The target was a bacterial cold shock domain-containing protein: MARGTIKWFNGDKGYGFIQAENGGRDIFVHRTAVEGLGFNEVLREGELVEYTLRQTPKGPQAVDVERLQDQLL

The starting antibody Fv, with each chain numbered sequentially, was: VH: EVQLVESGGGLVQPGGSLRLSCAASGFTFSDYTMHWVRQAPGKGLEWVASIIVIFDITSYADSVKGRFTISADTSKNTAYLQMNSLRAEDTAVYYCARDRASLDSDDEDLSGIEYWGQGTLVTVSS VL: DIQMTQSPSSLSASVGDRVTITCRASQSIDDNLAWYQQKPGKAPKLLIYSASKLQSGVPSRFSGSRSGTDFTLTISSLQPEDFATYYCQQEEGFIPILTFGQGTKVEIK

Predicted structure:
């Protein structure tokens, strides 16, 4: 399991990128990988997530994404 | 055996529309990224559009944004390129192409285009 | 946008010569570069993927290498069947945005 924050998420296209806690390449996330994400919900910039890192030929991808908290401040 | 067969090319007037098809077989269509790449007569290769089939994520060259739409129909194993507002500079052979690596693979080998169709000619002329 | 600058635009060489073609990326693309061969009237054929990996069925006289943003395709001993145009192509990142070099026409003397 890895941790990071949402760098950005495009709600219309259903994908975005995670900035990994330890740096490195931005990690692709599709809405279908996010546990408990409602039909009209989007991930927000800065939101903390925990995920399983999957390496793919196109780069790192997040699967089994869990939103750790919905309040950062 | 992987096969990609383009169809739908032809002669069209400027401002017109045309829809290209790419029938795919011999692989799990939804696991791959598909591309359209064109080549004007006597010129080099130019990327046009791509689709990550499983996610329906599309991308376009600046020269075609707003005019062309790539799509895929997994029930027919077919990719499409809808071309609108055609211009003379769109005259080219259009290749359908498939990425080398499956997105379902945990192989970290990077991209490249392994399979290409034989191309379909689009001529935009008055 | 990532630009690929391929050179030379053309060259003439003799059978048995060592031939080198280069591409320079306008920014880092890691090893995300492929090389293609295209003969007149044919679709391109993949030679090298991931900058240096030889595609199955491609003769071992073809090789690729990277130094920073500079990429090189080498034909160690040119054969008559290697008359063709060669293209580099990059794709970096999860979302596919591709750029081809302008091409290098190789002619056999």
């Amino acid at each position: 399991m890895a941790r990071g924050t949402i760098k950005w998420f495009n709600g219309d296209k259903g994908y975005g990128f995670i900035q990994a806690e330890n740096g490195g390449r931005d990690i692709f996330v599709h809405r279908t990988a996010v546990e408990g994400l409602g039909f009209n919900e989007v991930l927000r910039e800065g939101e903390l997530v925990e995920y399983t890192l999957r390496q793919t030929p196109k780069g790192p991808q997040a699967v089994d994404v869990e939103r750790l908290q919905d309040q950062l401040l | 055996e992987v096969q990609l067969v383009e169809s739908g090319g032809g002669l069209v007037q400027p401002g017109g529309s045309l829809r290209l098809s790419c029938a795919a077989s011999g692989f799990t269509f939804s696991d791959y990224t598909m591309h359209w790449v064109r080549q004007a007569p006597g010129k080099g290769l130019e990327w046009v559009a791509s689709i990550i089939v499983i996610f329906d994520i599309t991308s376009y060259a600046d020269s075609v944004k707003g005019r062309f739409t790539i799509s895929a129909d997994t029930s027919k194993n077919t990719a499409y390129l809808q071309m609108n507002s055609l211009r003379a500079e769109d005259t080219a052979v259009y290749y359908c192409a498939r990425d080398r690596a499956s997105l379902d693979s945990d192989d970290e080998d990077l991209s490249g285009i392994e399979y290409w169709g034989q191309g379909t000619l689009v001529t935009v002329s008055s | 946008d990532i630009q690929m600058t391929q050179s030379p635009s053309s060259l003439s060489a003799s059978v048995g010569d060592r031939v080198t073609i280069t591409c320079r990326a306008s920014q880092s693309i890691d090893d995300n570069l492929a090389w293609y061969q295209q003969k007149p009237g044919k679709a391109p054929k993949l030679l090298i993927y991931s900058a240096s990996k030889l595609q199955s069925g491609v003769p071992s006289r073809f090789s690729g290498s990277r130094s920073g943003t500079d990429f090189t395709l080498t034909i160690s001993s040119l054969q008559p069947e290697d008359f063709a145009t060669y293209y580099c192509q990059q794709e970096e990142g999860f979302i596919p945005i591709l750029t081809f070099g302008q091409g290098t026409k190789v002619e056999i003397k």

All structures and binding outcomes described here were computed, not measured.

The first design carried the heavy-chain mutation H:T33S, and predicted affinity rose. In CDR-H1, H:T33 had only grazed the target's K58 (target residues carry no prefix), and the serine made no lasting contact. Serine keeps the hydroxyl while shedding a methyl group, which may have eased crowding near the lysine, but the contacts did not explain the gain. This design became the template, the best so far and the base for further mutations.

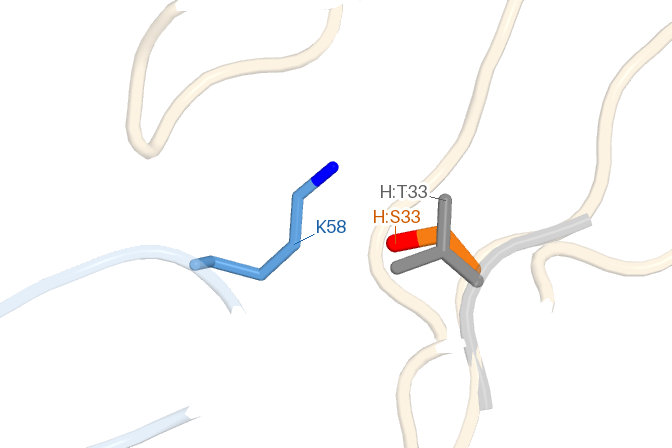
H:T33S beside K58, with the old side chain in gray, the new one in orange and the target in blue. Only one of the repeated predictions is pictured each time, with dashes for its possible hydrogen bonds; the text counts only contacts that most of the models share.

On the light chain, L:F94L was predicted to be severely damaging. The CDR-L3 phenylalanine had rested against F17, F28, K58, G59 and Q61, whereas with leucine the complex could not be modelled reliably. Leucine is hydrophobic but smaller and not flat, so this partly aromatic surface probably needed a ring. The template kept L:F94.

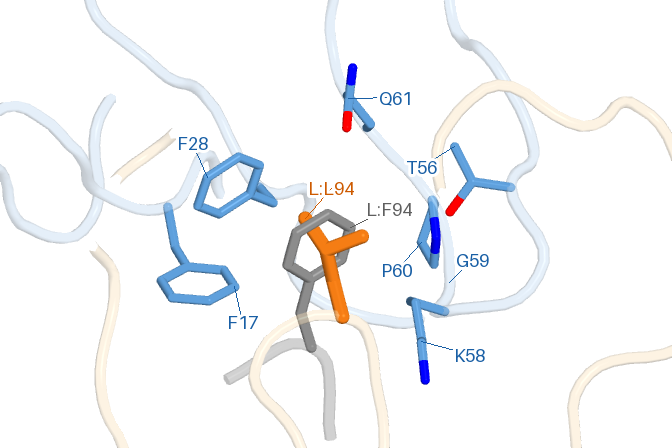
L:F94L among F17, F28, K58, G59 and Q61.

H:F55Y + H:R100Q was predicted to improve binding. In CDR-H2, tyrosine preserved the phenylalanine's packing against F28 and H30 and added a hydrogen bond to Q61, while L:I95 picked up contact with F17. Neither arginine nor glutamine at H:100 engaged the target steadily, although removing a positive charge might have suited a site containing R54 and K58. The design could not separate these effects, and both mutations entered the template.

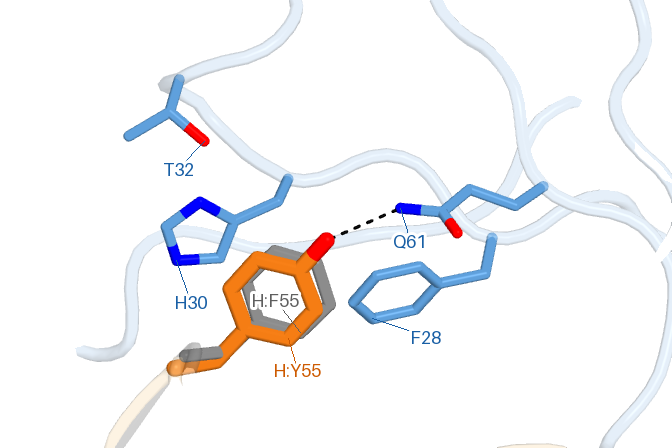
H:F55Y with F28, H30, T32 and Q61.

L:F94W was predicted to be tolerated, with affinity about unchanged. Tryptophan retained the contacts with F17, F28, K58 and Q61, extended to T56 and G59, and hydrogen-bonded to the backbone of G59 and P60. Elsewhere, H:S33 and H:I52 engaged K58 and H:D106 formed a salt bridge with R54, but L:I95 came off F28. The larger ring evidently fitted, perhaps at its neighbor's expense, and it was not adopted.

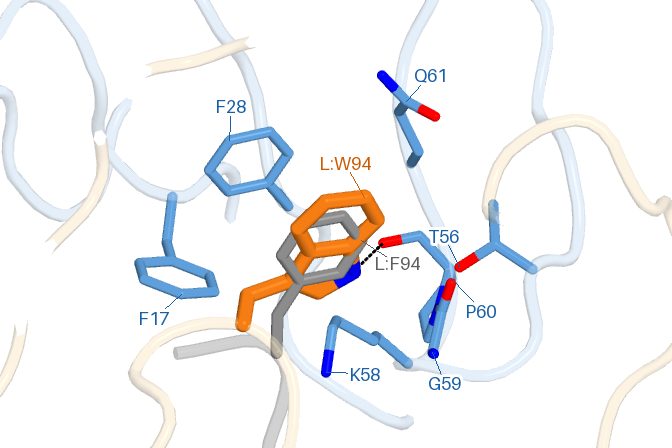
L:F94W against F17, F28, T56, K58, G59, P60 and Q61.

With H:Y55H, predicted affinity fell sharply. Histidine stayed against H30 and hydrogen-bonded to it, but gave up the tyrosine's packing with F28 and its bond to Q61. A smaller, more polar ring probably could not cover the hydrophobic face of F28, and the new hydrogen bond did not appear to compensate. H:Y55 stayed.

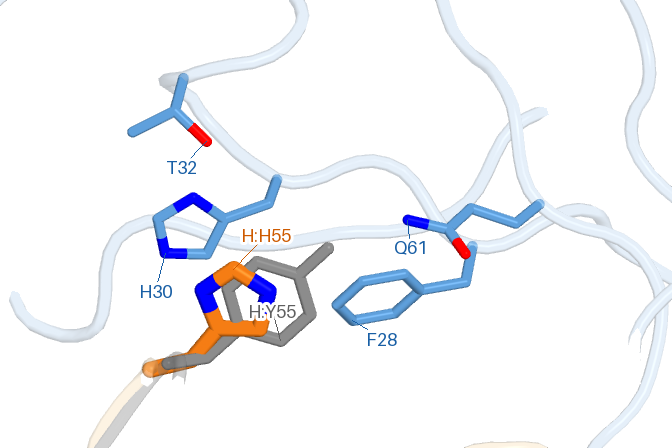
H:Y55H near F28, H30, T32 and Q61.

H:S105Y + H:D107H, both in CDR-H3, was computed to be unfavorable. Tyrosine lay against P57 as serine had, while histidine, like aspartate, only skimmed T56 and P57, now brushing Q55 too. The added bulk thus bought no substantial new contact. Losing a negative charge near a basic stretch of the target may have mattered, but the contacts gave no clear cause. Neither mutation was kept.

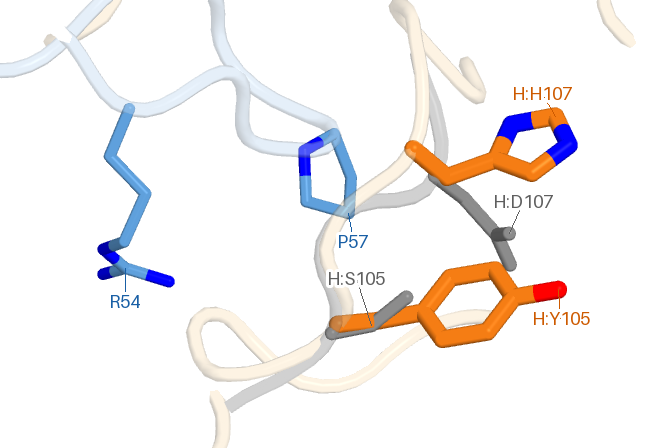
H:S105Y + H:D107H alongside R54 and P57.

H:A101G + H:S111N + L:E91Q was predicted to be advantageous. H:A101 had packed against P57 and K58, whereas glycine only grazed P57, and the faint contact at H:111 moved from K58 to P57. At L:91, a salt bridge to K58 became a hydrogen bond. Meanwhile K58 gained a hydrogen bond from H:S33 and packing from H:I52. The lysine may have settled better among its partners, with H:D99 still balancing its charge, though no single mutation could be credited. All three joined the template.

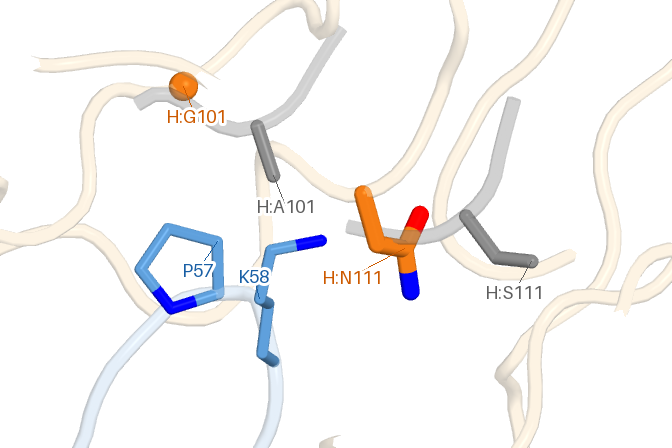
H:A101G + H:S111N next to P57 and K58.

H:I57M + H:D104A + H:S105G was predicted to impair binding. Methionine covered Y15 and F28 as isoleucine had, alanine preserved the backbone hydrogen bond from H:104 to R54, and glycine exchanged packing against P57 for another backbone bond to R54. In CDR-L3, however, L:F94 lost F17 and its backbone bond to K58 while gaining T56 and G59, and L:I95 lost F28. Poorer coverage of the aromatic patch was a plausible cause, and the template was unchanged.

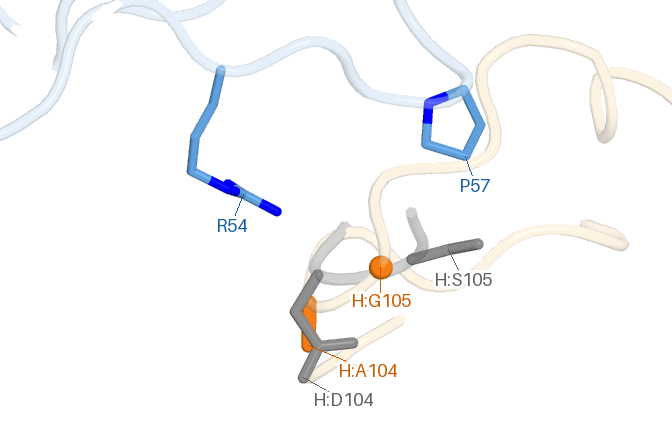
H:D104A + H:S105G with R54 and P57.

Predicted affinity fell with H:L103Y + H:D104N. Both positions kept their backbone hydrogen bonds to R54, which need no particular side chain, and tyrosine lay against K58 as leucine had. H:D99 gained packing with K58, but H:S33 and H:I52 lost their hold on it, and H:E108 left Q55. The larger ring may have disturbed the lysine's seating, or the lost charge may have weakened attraction to R54. The pair was dropped.

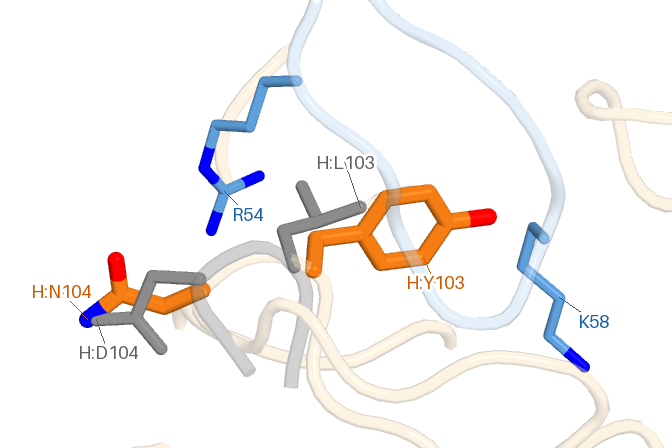
H:L103Y + H:D104N beside R54 and K58.

H:D99N was computed to be strongly unfavorable. The aspartate had formed a salt bridge with K58, which asparagine scarcely reached. The hydrogen bond from L:Q91 to K58 also disappeared, as did the contact between L:I95 and F17. Because asparagine is nearly the same size but neutral, the result pointed to the charge as an anchor for the lysine. H:D99 was retained.

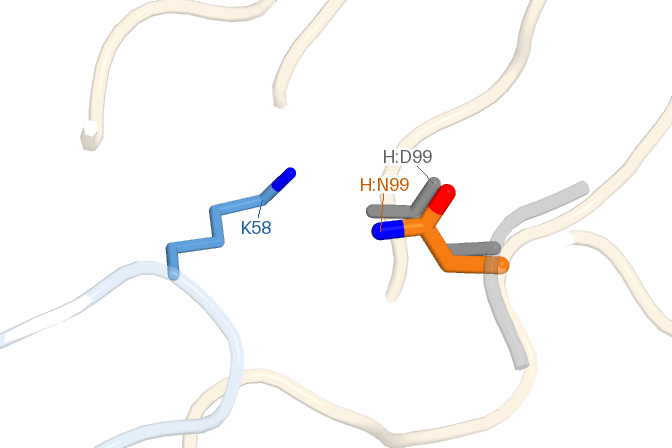
H:D99N next to K58.

L:G93A was predicted to impair binding severely. Both residues made only glancing contact with R25 and K58, but the surroundings shifted: H:S33 lost its bond to K58 and L:I95 left F28, while H:E108 gained T56 and L:F94 gained G59. Glycine permits backbone angles that alanine disfavors, so it may have been shaping the loop that presents L:F94 and L:I95. It remained in the template.

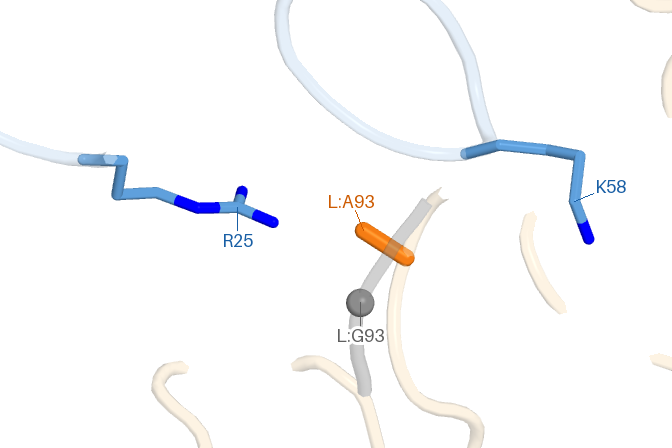
L:G93A with R25 and K58.

For H:I57F + L:I95L, predicted affinity fell steeply. Phenylalanine at H:57 kept Y15 and F28 and also reached F17, whereas leucine at L:95 kept F17 but surrendered Y15 and F28. L:F94 gained G59, and H:S33 lost its bond to K58. The two isoleucines had shared one aromatic surface, so the new ring may have crowded its partner, or leucine's different branching may have fitted poorly. Both isoleucines stayed.

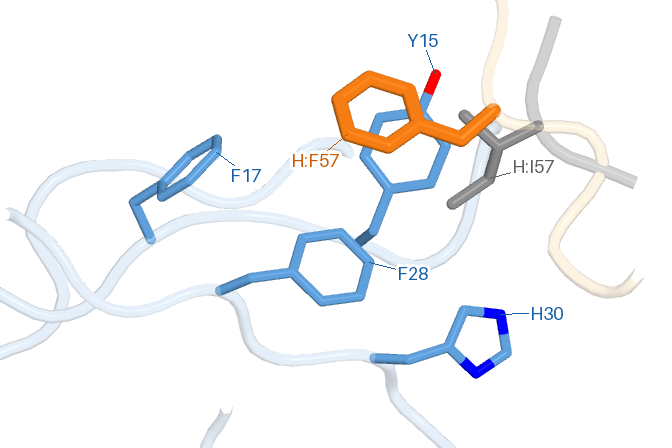
H:I57F against Y15, F17, F28 and H30.

H:Y55F + H:L103V + L:D30G was predicted to be highly damaging. Phenylalanine still met F28 and H30 but could not hydrogen-bond to Q61. Valine lost the leucine's packing with K58 and its backbone bond to R54, leaving only light contact with T56, K58 and Q61. In CDR-L1, glycine removed a marginal contact with R25, while elsewhere H:E108 gained T56. The shorter, beta-branched valine was a plausible culprit, though this design did not isolate it. None of the mutations was carried forward.

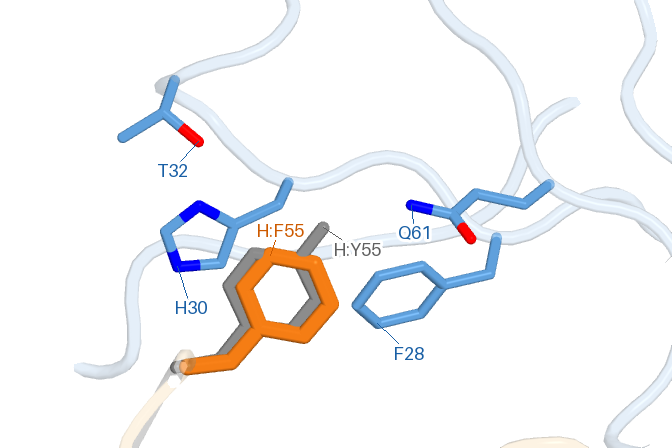
H:Y55F beside F28, H30, T32 and Q61.

H:Y55I + L:F94L was computed to be very unfavorable. The original rings had together covered F17, F28, H30, K58 and Q61, and without them no dependable binding geometry emerged. L:F94L alone had already been severely damaging in the predictions, so the cost of isoleucine at H:55 could not be judged. The template stood.

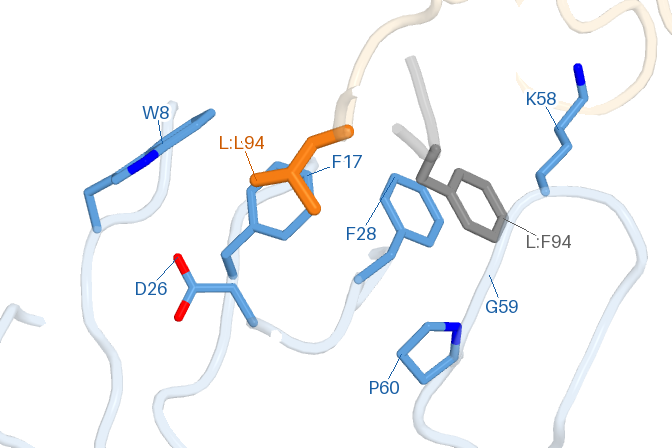
L:F94L overlaid on the template's pose, with W8, F17, F28, K58 and G59.

H:Y55N + H:D99Q brought a large fall in predicted affinity. The antibody's placement was too uncertain for new contacts to be assigned. The pair removed both the ring that had lain against F28 and H30 and the charge that had paired with K58, and earlier single mutations suggested that either loss could be costly. Both mutations were discarded.

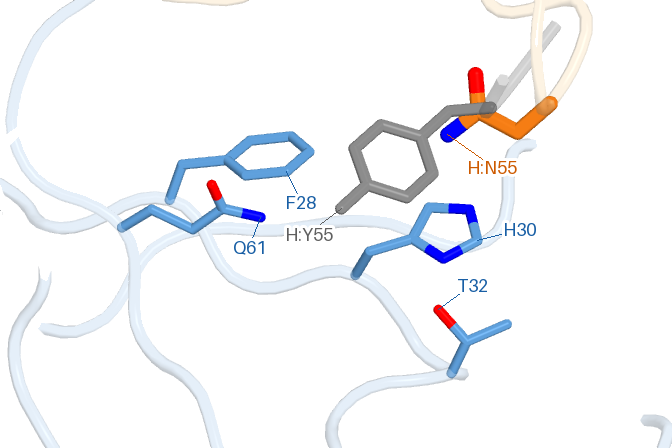
H:Y55N superimposed on the template's pose, with F28, H30, T32 and Q61.

H:D99S was predicted to impair binding. Serine made no persistent target contact, so the salt bridge to K58 was gone, and L:Q91 again lost its hydrogen bond to that lysine. H:E108 gained contact with T56. The penalty was smaller than with asparagine, for reasons the contacts did not settle, but both results supported a need for negative charge here. The aspartate stayed.

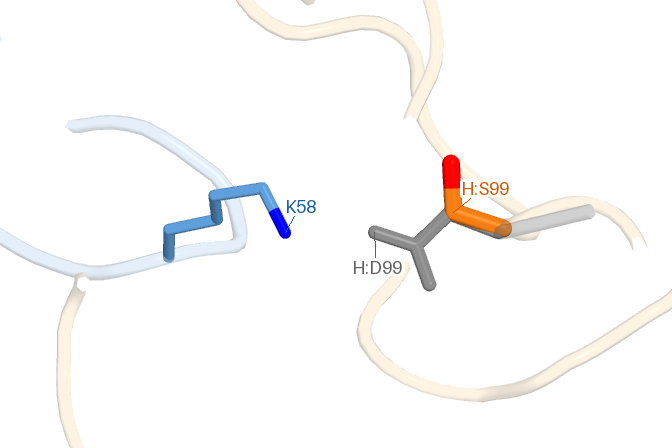
H:D99S beside K58.

H:D106F + L:F94L + L:I95F was predicted to be severely damaging. In the template, H:D106 had only brushed R54, while L:F94 and L:I95 together covered Y15, F17 and F28. The mutant gave no trustworthy complex, like the other designs containing L:F94L. A ring at L:95 apparently could not replace the one at L:94 in this combination, and the design was set aside.

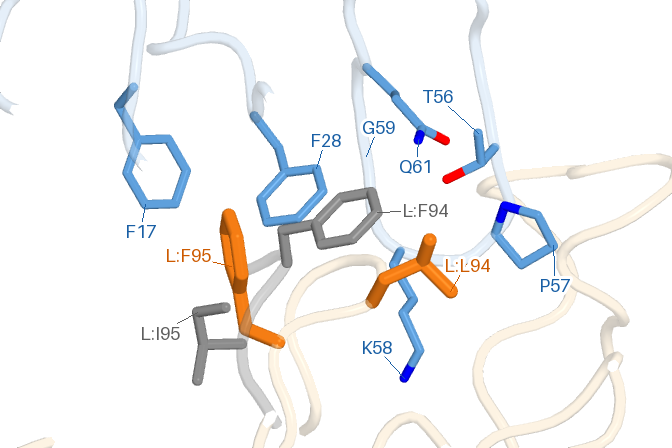
L:F94L + L:I95F placed on the template's pose, with F17, F28, K58 and Q61.

H:Y55F alone was predicted to be tolerated, leaving affinity essentially level. Packing against F28 and H30 survived, and the hydrogen bond to Q61 was lost. The ring therefore seemed to matter more than the hydroxyl. By inference, the earlier gain from H:F55Y + H:R100Q may have owed something to H:R100Q, and the loss from H:Y55F + H:L103V + L:D30G probably involved one or both of the other mutations. The template kept tyrosine.

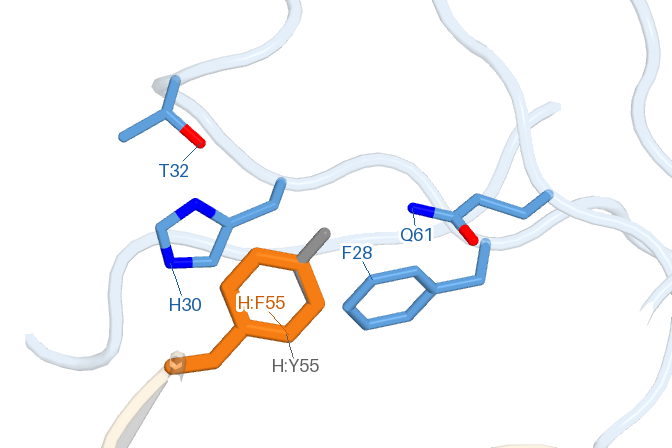
H:Y55F with F28, H30, T32 and Q61.

The best design overall carried H:T33S + H:F55Y + H:R100Q + H:A101G + H:S111N + L:E91Q. Its predicted affinity was far above that of the starting antibody, and its interface was modelled with confidence. Its sequence was: VH: EVQLVESGGGLVQPGGSLRLSCAASGFTFSDYSMHWVRQAPGKGLEWVASIIVIYDITSYADSVKGRFTISADTSKNTAYLQMNSLRAEDTAVYYCARDQGSLDSDDEDLNGIEYWGQGTLVTVSS VL: DIQMTQSPSSLSASVGDRVTITCRASQSIDDNLAWYQQKPGKAPKLLIYSASKLQSGVPSRFSGSRSGTDFTLTISSLQPEDFATYYCQQQEGFIPILTFGQGTKVEIK

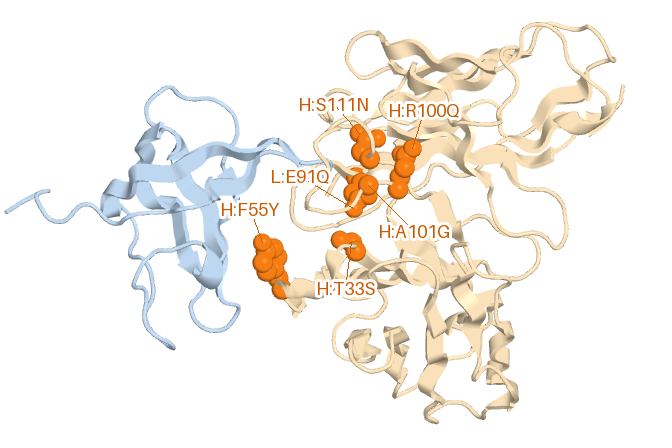
The whole final complex, with the target in pale blue, the antibody in pale orange and the side chains that differ from the start as orange spheres.

The predictions favored a binder that covered the target's aromatic patch of Y15, F17 and F28 with closely fitted hydrophobic side chains. That meant phenylalanine or tryptophan at L:94, and phenylalanine or tyrosine at H:55 to span F28 and H30. Isoleucines served best at H:57 and L:95, although alternatives there were tested only in combinations. Glycine was preferred to alanine at L:93, probably for loop shape.

They also favored surrounding K58, with aspartate at H:99 supplying the countercharge, H:S33 and L:Q91 offering neutral hydrogen bonds, and H:I52, H:L103 and L:F94 packing against it. At the margins, the backbone of H:L103 and H:D104 held R54, and L:E92 paired with R25 in a salt bridge that was never tested.

The predictions argued against neutralizing H:99, putting leucine at L:94 or histidine at H:55, and making the combined mutations tried from H:103 to H:107, each of which came with the loss of an aspartate. Extra contacts alone did not reliably raise predicted affinity, and the favored designs kept both the aromatic packing and the salt bridge from H:D99 to K58.